Designing a minibinder against an OmdA domain protein

The target is an OmdA domain containing protein from Actinomycetes.

Target sequence: MLSGVEVLVADRAGWRGWLAQHHATEPAAWVILTKKGGTVTALSYEDAVLEALCFGWIDGQGRGRDAETTFIRFTPRGPKSKWSMSNVRRVALLEDEGLMTDAGRAVIEAAQADGRWDAAIAAD

Starting binder sequence: QKLKDFSDKKVKKLWEFFKEYIGVDYKSDAEPEEEESEEYVNLSEKSIKNPKTLRRIMEMMLTEKDLEKLIKEFLASQ

The two are predicted to dock like this:
């Protein structure tokens, strides 16, 4: 079974708070999200990915949890992780909103230095 | 109607319907899995054409009852 602590937060701000405190030391998080129509958390998958981008983390694997919820695994973004143009655009929005952190910028700078960032733009 | 008899186009539509059903409507940059996992879904899958593969993935996230409900709702929406 893949590693990671289970994380249940009330909303986007709760997930950002967990990342702010734990992103540099935890190797993975199994984030509990609600299926369509569920009410267990106000944290959406899209908002979870956006906050992960802010701290240089990425989603990966999913697994069912129960009738209303799933687990989605988030980890630090690996040094070989490819970038999509969609996430390049999201980074620009996050910077404009003042949400990006130095941890996220460091991961982006690595992708810029080794050509993965430009490859994402060229592939669009 | 059985999933195995769906055309490639219908399987792709079901994949998008399934992602919306579980709340995953955002393209993931996750690295592709080098090996298939028997326990986990790789959220970075871009296109799924094999109905058997799609059923296995959906069964990792849903109970059989929920899967039957989802397929019925999908077919009704076509």
């Amino acid at each position: 079974m893949l590693s990671g602590v289970e994380v249940l937060v009330a909303d986007r701000a709760g997930w950002r708070g967990w990342l702010a405190q734990h992103h540099a030391t935890e190797p993975a998080a199994w984030v509990i999200l609600t299926k369509k129509g569920g009410t267990v958390t106000a944290l959406s998958y899209e908002d979870a990915v956006l906050e992960a981008l802010c701290f240089g983390w990425i989603d990966g694997q999913g697994r069912g949890r129960d009738a209303e919820t799933t687990f989605i695994r988030f980890t630090p973004r690996g040094p070989k992780s490819k970038w999509s143009m969609s996430n390049v655009r999201r980074v620009a929005l996050l910077e404009d909103e003042g949400l990006m952190t130095d941890a996220g910028r460091a991961v982006i700078e690595a992708a810029q230095a080794d050509g993965r960032w430009d490859a994402a733009i060229a592939a669009d | 109607q059985k999933l195995k008899d769906f055309s490639d186009k219908k399987v792709k539509k079901l994949w998008e319907f399934f992602k919306e059903y579980i709340g995953v409507d955002y393209k993931s940059d996750a690295e592709p899995e080098e090996e298939e996992s028997e326990e986990y879904v790789n959220l970075s899958e871009k296109s799924i054409k094999n109905p058997k593969t799609l059923r296995r993935i959906m069964e990792m996230m849903l109970t059989e009852k929920d899967l039957e409900k989802l397929i019925k709702e999908f077919l009704a929406s076509q």

All structures and changes in binding described here are computational predictions, and none has been checked by experiment.

1. What does L62M do to the starting binder? Predicted binding is much stronger, and this variant becomes the baseline, the best design so far. In its binder loop, L62 rests against target K35, which the more flexible methionine only grazes. Elsewhere, binder Y26 reaches target I72 and binder S28 settles against target D59, while binder Y21 and Y40 lose contacts. The benefit may come from these adjustments, since M62 itself touches so little.

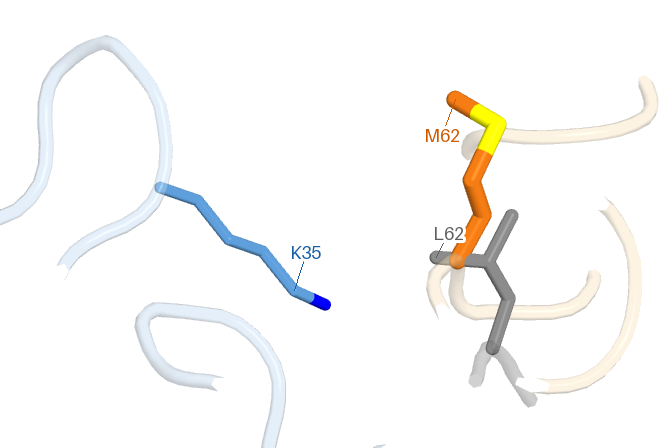
L62M near target K35, with the old side chain gray, the new one orange and target residues blue. Dashes in these pictures mark polar contacts in a single prediction; a bond that most other predictions lack is treated as absent in the text.

2. How does V41T compare with the baseline? It comes out far behind in the prediction and is dropped. This binder loop position keeps its backbone hydrogen bond to target G62, but threonine loses valine's side-chain contact there. The two are similar in shape, so trading a methyl group for a hydroxyl probably makes the residue too polar for the spot.

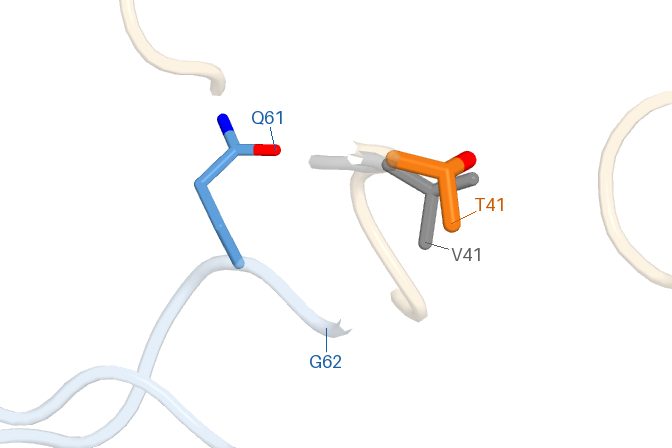
V41T with target Q61 and G62.

3. What happens with A30L + E39Q? The binder is much less likely to bind, by the model, so neither swap stays. Binder loop residue A30 touches target I58, whereas the larger leucine meets target Y45, D59 and G60, and the binder shifts. Position 39 only brushes target R63 before and after, but loses its negative charge. Either added bulk or lost charge could be responsible.

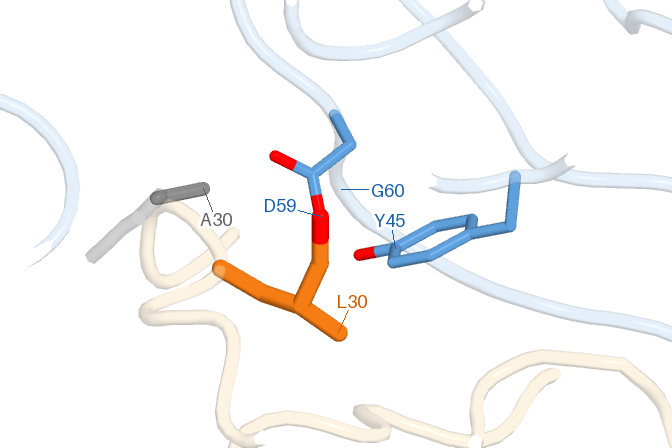
A30L with target Y45, D59 and G60, the old binder overlaid on the new pose.

4. What is the effect of Y26F? Predicted binding is weaker, and the baseline stands. Binder loop residue Y26 lies against target Y45 and I72; without the hydroxyl, the ring keeps only Y45. Binder M60 and M61 also lose backbone hydrogen bonds to target G64 and K35, so the cost may be spread beyond the swap itself.

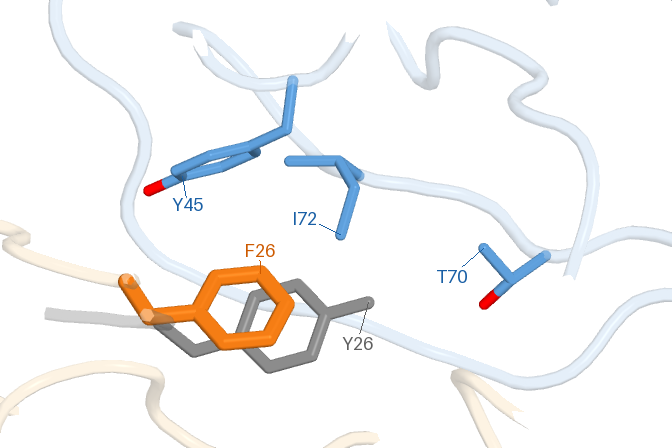
Y26F with target Y45, T70 and I72.

5. Where does Y26W + D29N leave the design? It falls far behind in the prediction and is set aside. Tryptophan keeps target Y45 but loses I72. Binder loop residue D29 forms a salt bridge with target R77, nestles against K82, W83 and S84, and hydrogen-bonds to S84 and N87. Neutral asparagine retains only the N87 bond, and the binder moves. The lost charge is a plausible cause, though the tryptophan may contribute.

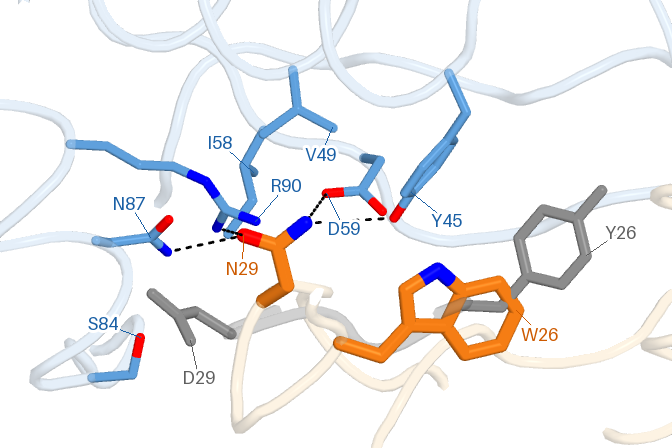
Y26W + D29N with target residues including Y45, S84 and N87.

6. How does E39V fare? By the model, it is far less likely to bind, and it is discarded. Binder E39 only skims target M1 and R63, yet with valine the binder cannot be placed reliably. Such light contacts do not explain the result. Glutamate may offer longer-range attraction to R63 or suit the loop's shape better.

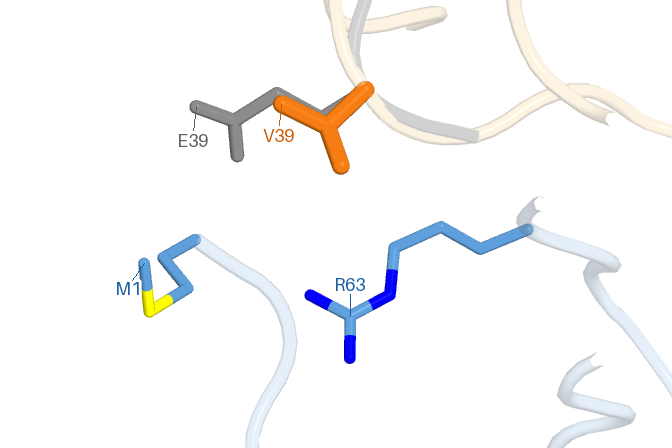
E39V with target M1 and R63.

7. What follows from Y26Q? Predicted binding is much weaker, so tyrosine remains. Glutamine leaves target Y45 and I72 for E46, and binder S28 loses its hold on target D59. A flexible polar chain seems a poor substitute for a ring against those largely nonpolar side chains.

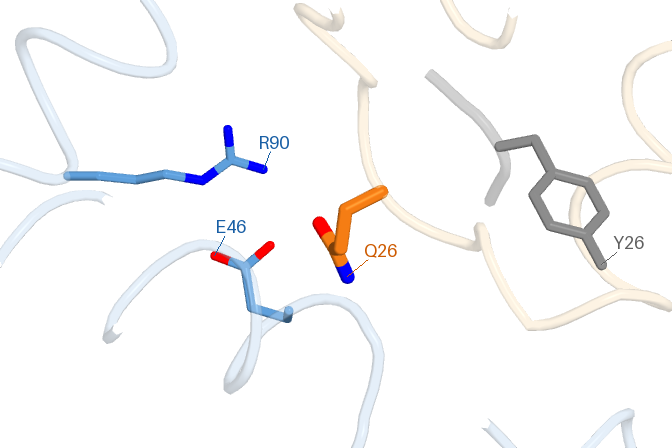
Y26Q with target E46 and R90, the old binder overlaid on the new pose.

8. How does the prediction respond to L43N + D66E? It puts the pair far behind, and the baseline is unchanged. Binder loop residue L43 covers target G60 and Q61 and makes a backbone hydrogen bond to G60. Asparagine loses that bond and scarcely reaches the strand, and the binder repositions. In the binder's third helix, E66 gains a salt bridge to target K35, where D66 only grazed target A67. Losing the hydrophobic leucine probably outweighs that gain, though the swaps are not separated.

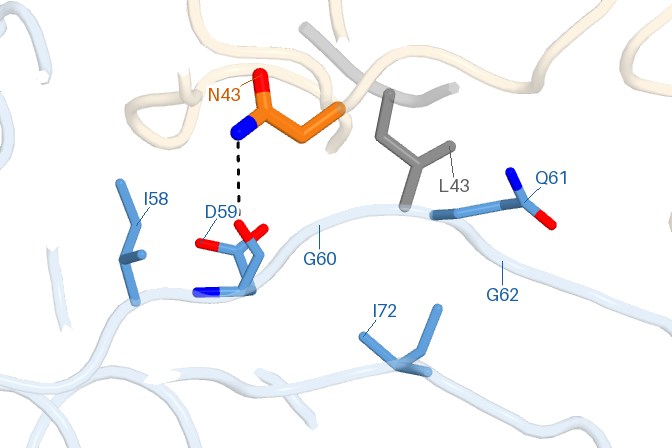
L43N with target D59, G60, Q61 and I72.

9. What comes of Y26F + L43S? Binding is predicted to be much weaker, and both swaps are left behind. Binder F26 again keeps target Y45 without I72, while the small, polar S43 makes no lasting contact with the target. Y26F alone costs less in round 4, which suggests that removing leucine from target G60 and Q61 adds its own penalty.

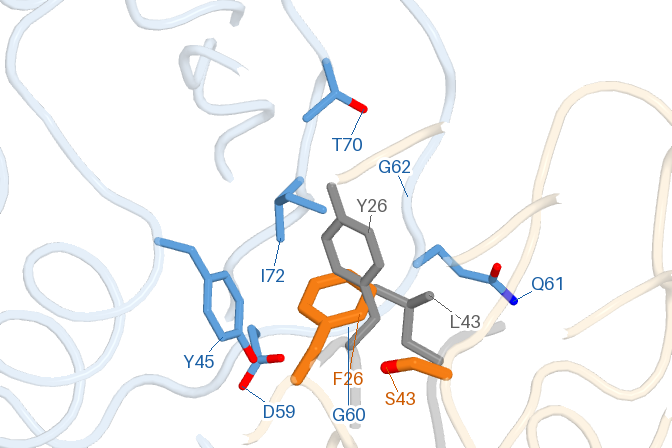
Y26F + L43S with target Y45, G60, Q61 and I72.

10. What does M60L change? Predicted binding is stronger, and the swap joins L62M in the baseline. In the binder's second helix, leucine gives up methionine's contact with target R63 but keeps the backbone hydrogen bond to G64. Binder E20 and Y21 engage target K36, and Y21 also meets K35, while binder Y26 leaves target Y45 and I72. Leucine may help indirectly, by altering how the helices sit.

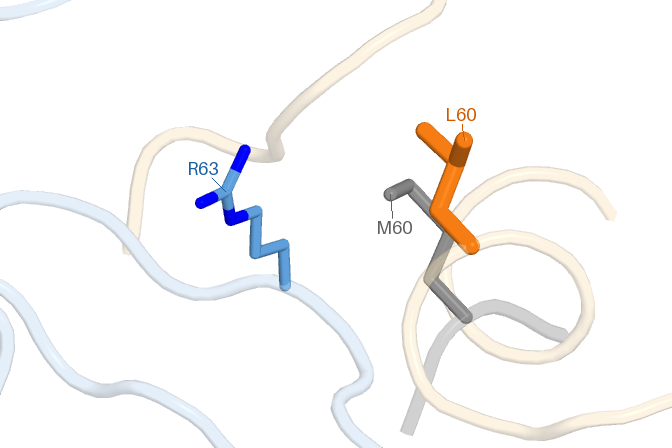
M60L with target R63.

11. How does Y26F + D66E do on this baseline? It comes out ahead in the prediction, and both swaps are carried forward. Binder position 26 now has no persistent target contact with either ring, which may make the hydroxyl dispensable. Binder D66 already pairs with target K35 and touches A67; the longer glutamate keeps both and also lies along K35. Binder D25 gains contact with target Y45. Neither swap is tested alone on this baseline, so the credit belongs to the pair.

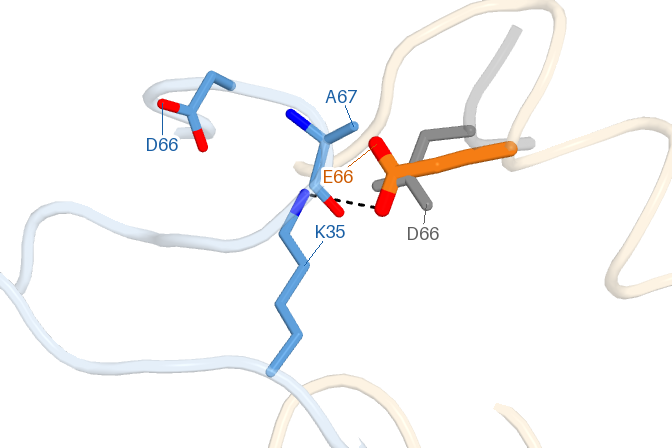
Binder swap D66E with the target's K35, D66 and A67.

12. What is the result of V41H + M62D? The variant is far less likely to bind, by the model, and is not kept. Binder V41 has a backbone hydrogen bond to target G62, and binder M62 brushes target K35. After the swaps, no dependable binding arrangement emerges. Bulky, polar histidine may disrupt the backbone pairing, but the new charge at 62 could matter too.

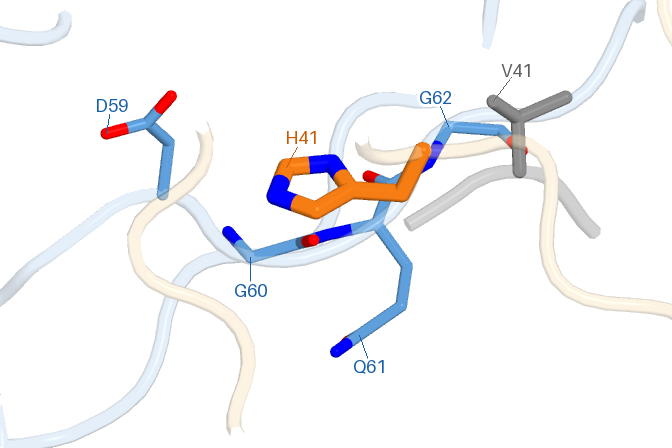
V41H with target D59 through G62, the variant overlaid on the earlier design's pose.

13. How does S28T affect the design? Predicted binding is weaker, so serine stays. Binder loop residue S28 sits against target D59 and hydrogen-bonds to its backbone. Threonine also has a hydroxyl but forms no stable contact; the binder shifts, and its E20 and Y21 lose their bonds to target K36. The extra methyl group probably does not fit the space.

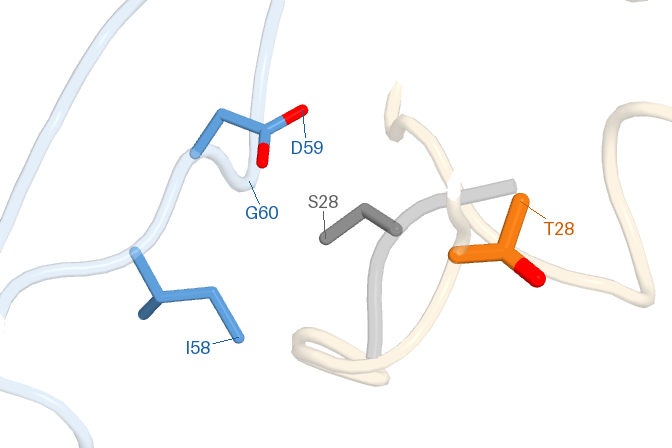
S28T with target I58, D59 and G60.

14. Where does D29N + M62Y land? Far behind in the prediction, leaving the baseline as it is. Binder N29 abandons the whole network with target R77, K82, W83, S84 and N87 for a hydrogen bond to target D59. Binder Y62 leans on target K36 instead of grazing K35, and the binder sits differently. As in round 5, the result points toward a need for aspartate, although a second swap again clouds the cause.

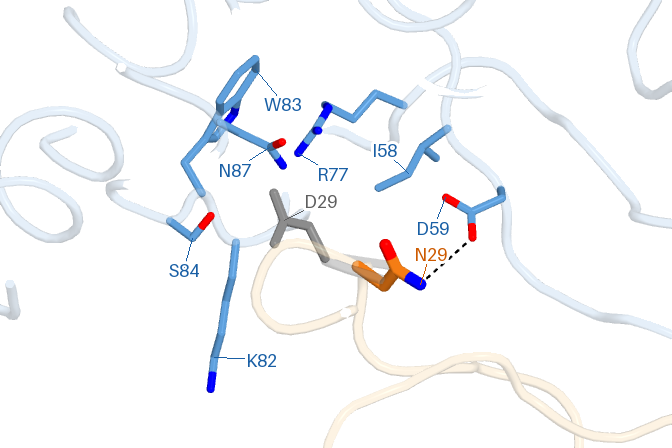
D29N with target D59, R77, S84 and N87.

15. What happens with S28I? Predicted binding is much weaker, and the swap is rejected. Isoleucine has no hydroxyl for the target D59 backbone and only brushes target S84 as the binder is displaced. It costs more than threonine, consistent with a site that suits a small, polar side chain.

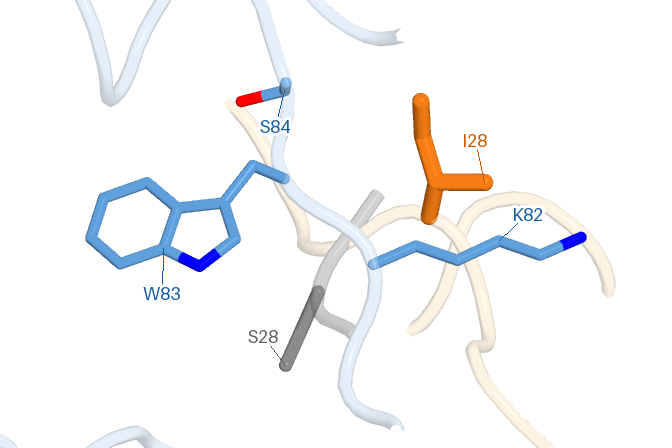
S28I with target K82, W83 and S84, the old binder overlaid on the new pose.

16. How does Y21F + E45K compare? The model makes it less likely to bind, and the baseline holds. In the binder's first helix, F21 stays against target K35 and keeps the backbone bond to K36, but loses tyrosine's hydrogen bond to the backbone of target A67. Reversing the charge of binder loop residue E45 removes its salt bridge with target K82. Either loss could account for the decline.

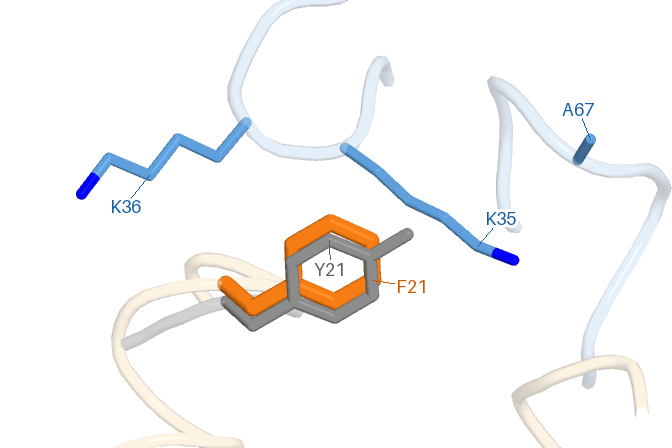
Y21F with target K35, K36 and A67.

17. What does L43R bring? Predicted binding is much weaker, so leucine is retained. Binder L43 now spans target D59, G60, Q61 and I72. Arginine keeps I72, forms a salt bridge to D59 and hydrogen-bonds to target Y45 and G60, but the backbone-to-backbone bond with G60 disappears. Binder D25 and S28 also lose contacts with target Y45 and D59. The new polar interactions apparently cannot replace leucine's close hydrophobic fit.

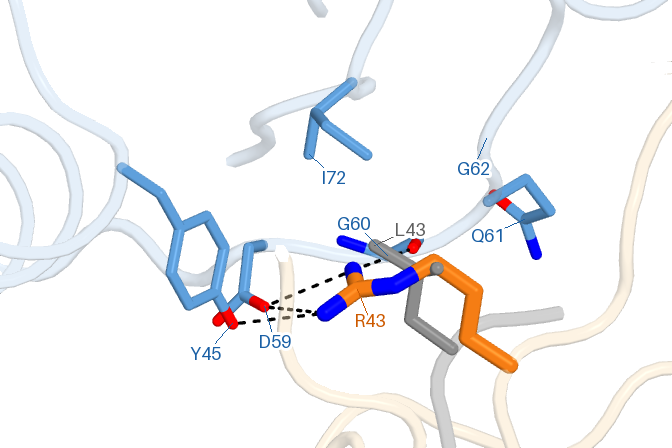
L43R with target Y45, D59, G60 and I72.

18. What is the outcome of G23W + D29F? The pair comes out far behind in the prediction and is not adopted. Binder loop residue G23 hardly reaches target Y45, while tryptophan lies against target E46. Binder F29 touches only target K82, since its ring cannot replace aspartate's salt bridge and hydrogen bonds. The binder shifts, plausibly from that loss, though replacing a flexible glycine may also strain the loop.

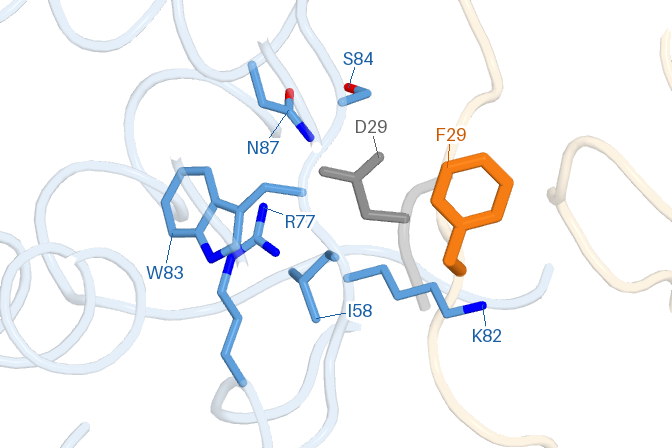
D29F with target R77, K82, S84 and N87.

19. How does I22K fare? Predicted binding is weaker, and isoleucine stays. At this position in the binder's first helix, I22 rests against target K35 and T70, whereas lysine only grazes K36. Binder E20 and Y21 lose their bonds to K36 as well. Lysine probably costs hydrophobic contact while bringing positive charge too close to the target's lysines.

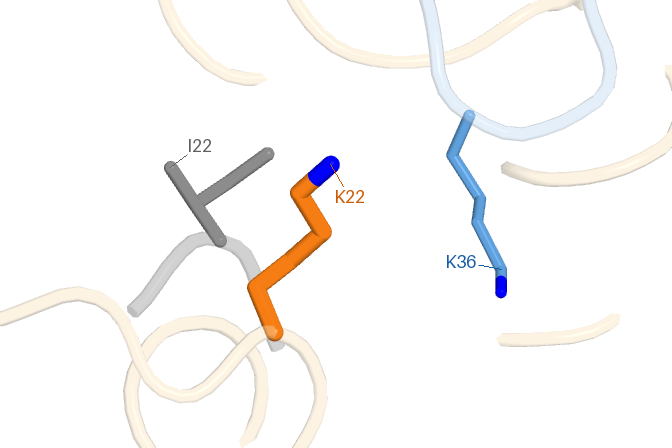
I22K with target K36, the old binder overlaid on the new pose.

The best design overall is the baseline from round 11, carrying Y26F + M60L + L62M + D66E. Its predicted binding is much stronger than the starting binder's, and its interface is modelled with confidence.

Final binder sequence: QKLKDFSDKKVKKLWEFFKEYIGVDFKSDAEPEEEESEEYVNLSEKSIKNPKTLRRIMELMMTEKELEKLIKEFLASQ

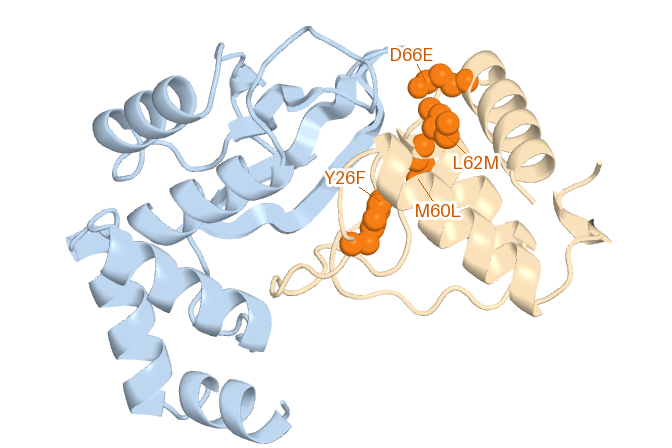
The final complex, with the target pale blue, the binder pale orange and side chains that differ from the start as orange spheres.

The predictions favor a binder that lies along the target's I58 to G64 strand, with backbone hydrogen bonds from binder positions 43, 41 and 60 to target G60, G62 and G64. Hydrophobic side chains suit this region: leucine at 43, valine at 41 and methionine at 61. Next to target D59, they favor a small serine at binder 28. Binder 29 appears to need aspartate for target R77, S84 and N87, although every replacement comes with another swap.

Around target K35 and K36, the favored binder offers acidic E20 and E66, the ring and hydroxyl of Y21, and hydrophobic I22. Binder E45 supplies another negative charge, opposite target K82. L60 and M62 are preferred despite little side-chain contact, and the value of F26 seems to depend on the surrounding design.

The predictions discourage polar replacements at binder 41 and 43, extra bulk at 28, lysine at 22, and removing the acid at 29 or 39. A new salt bridge does not ensure stronger predicted binding when it comes at the cost of close packing and backbone pairing.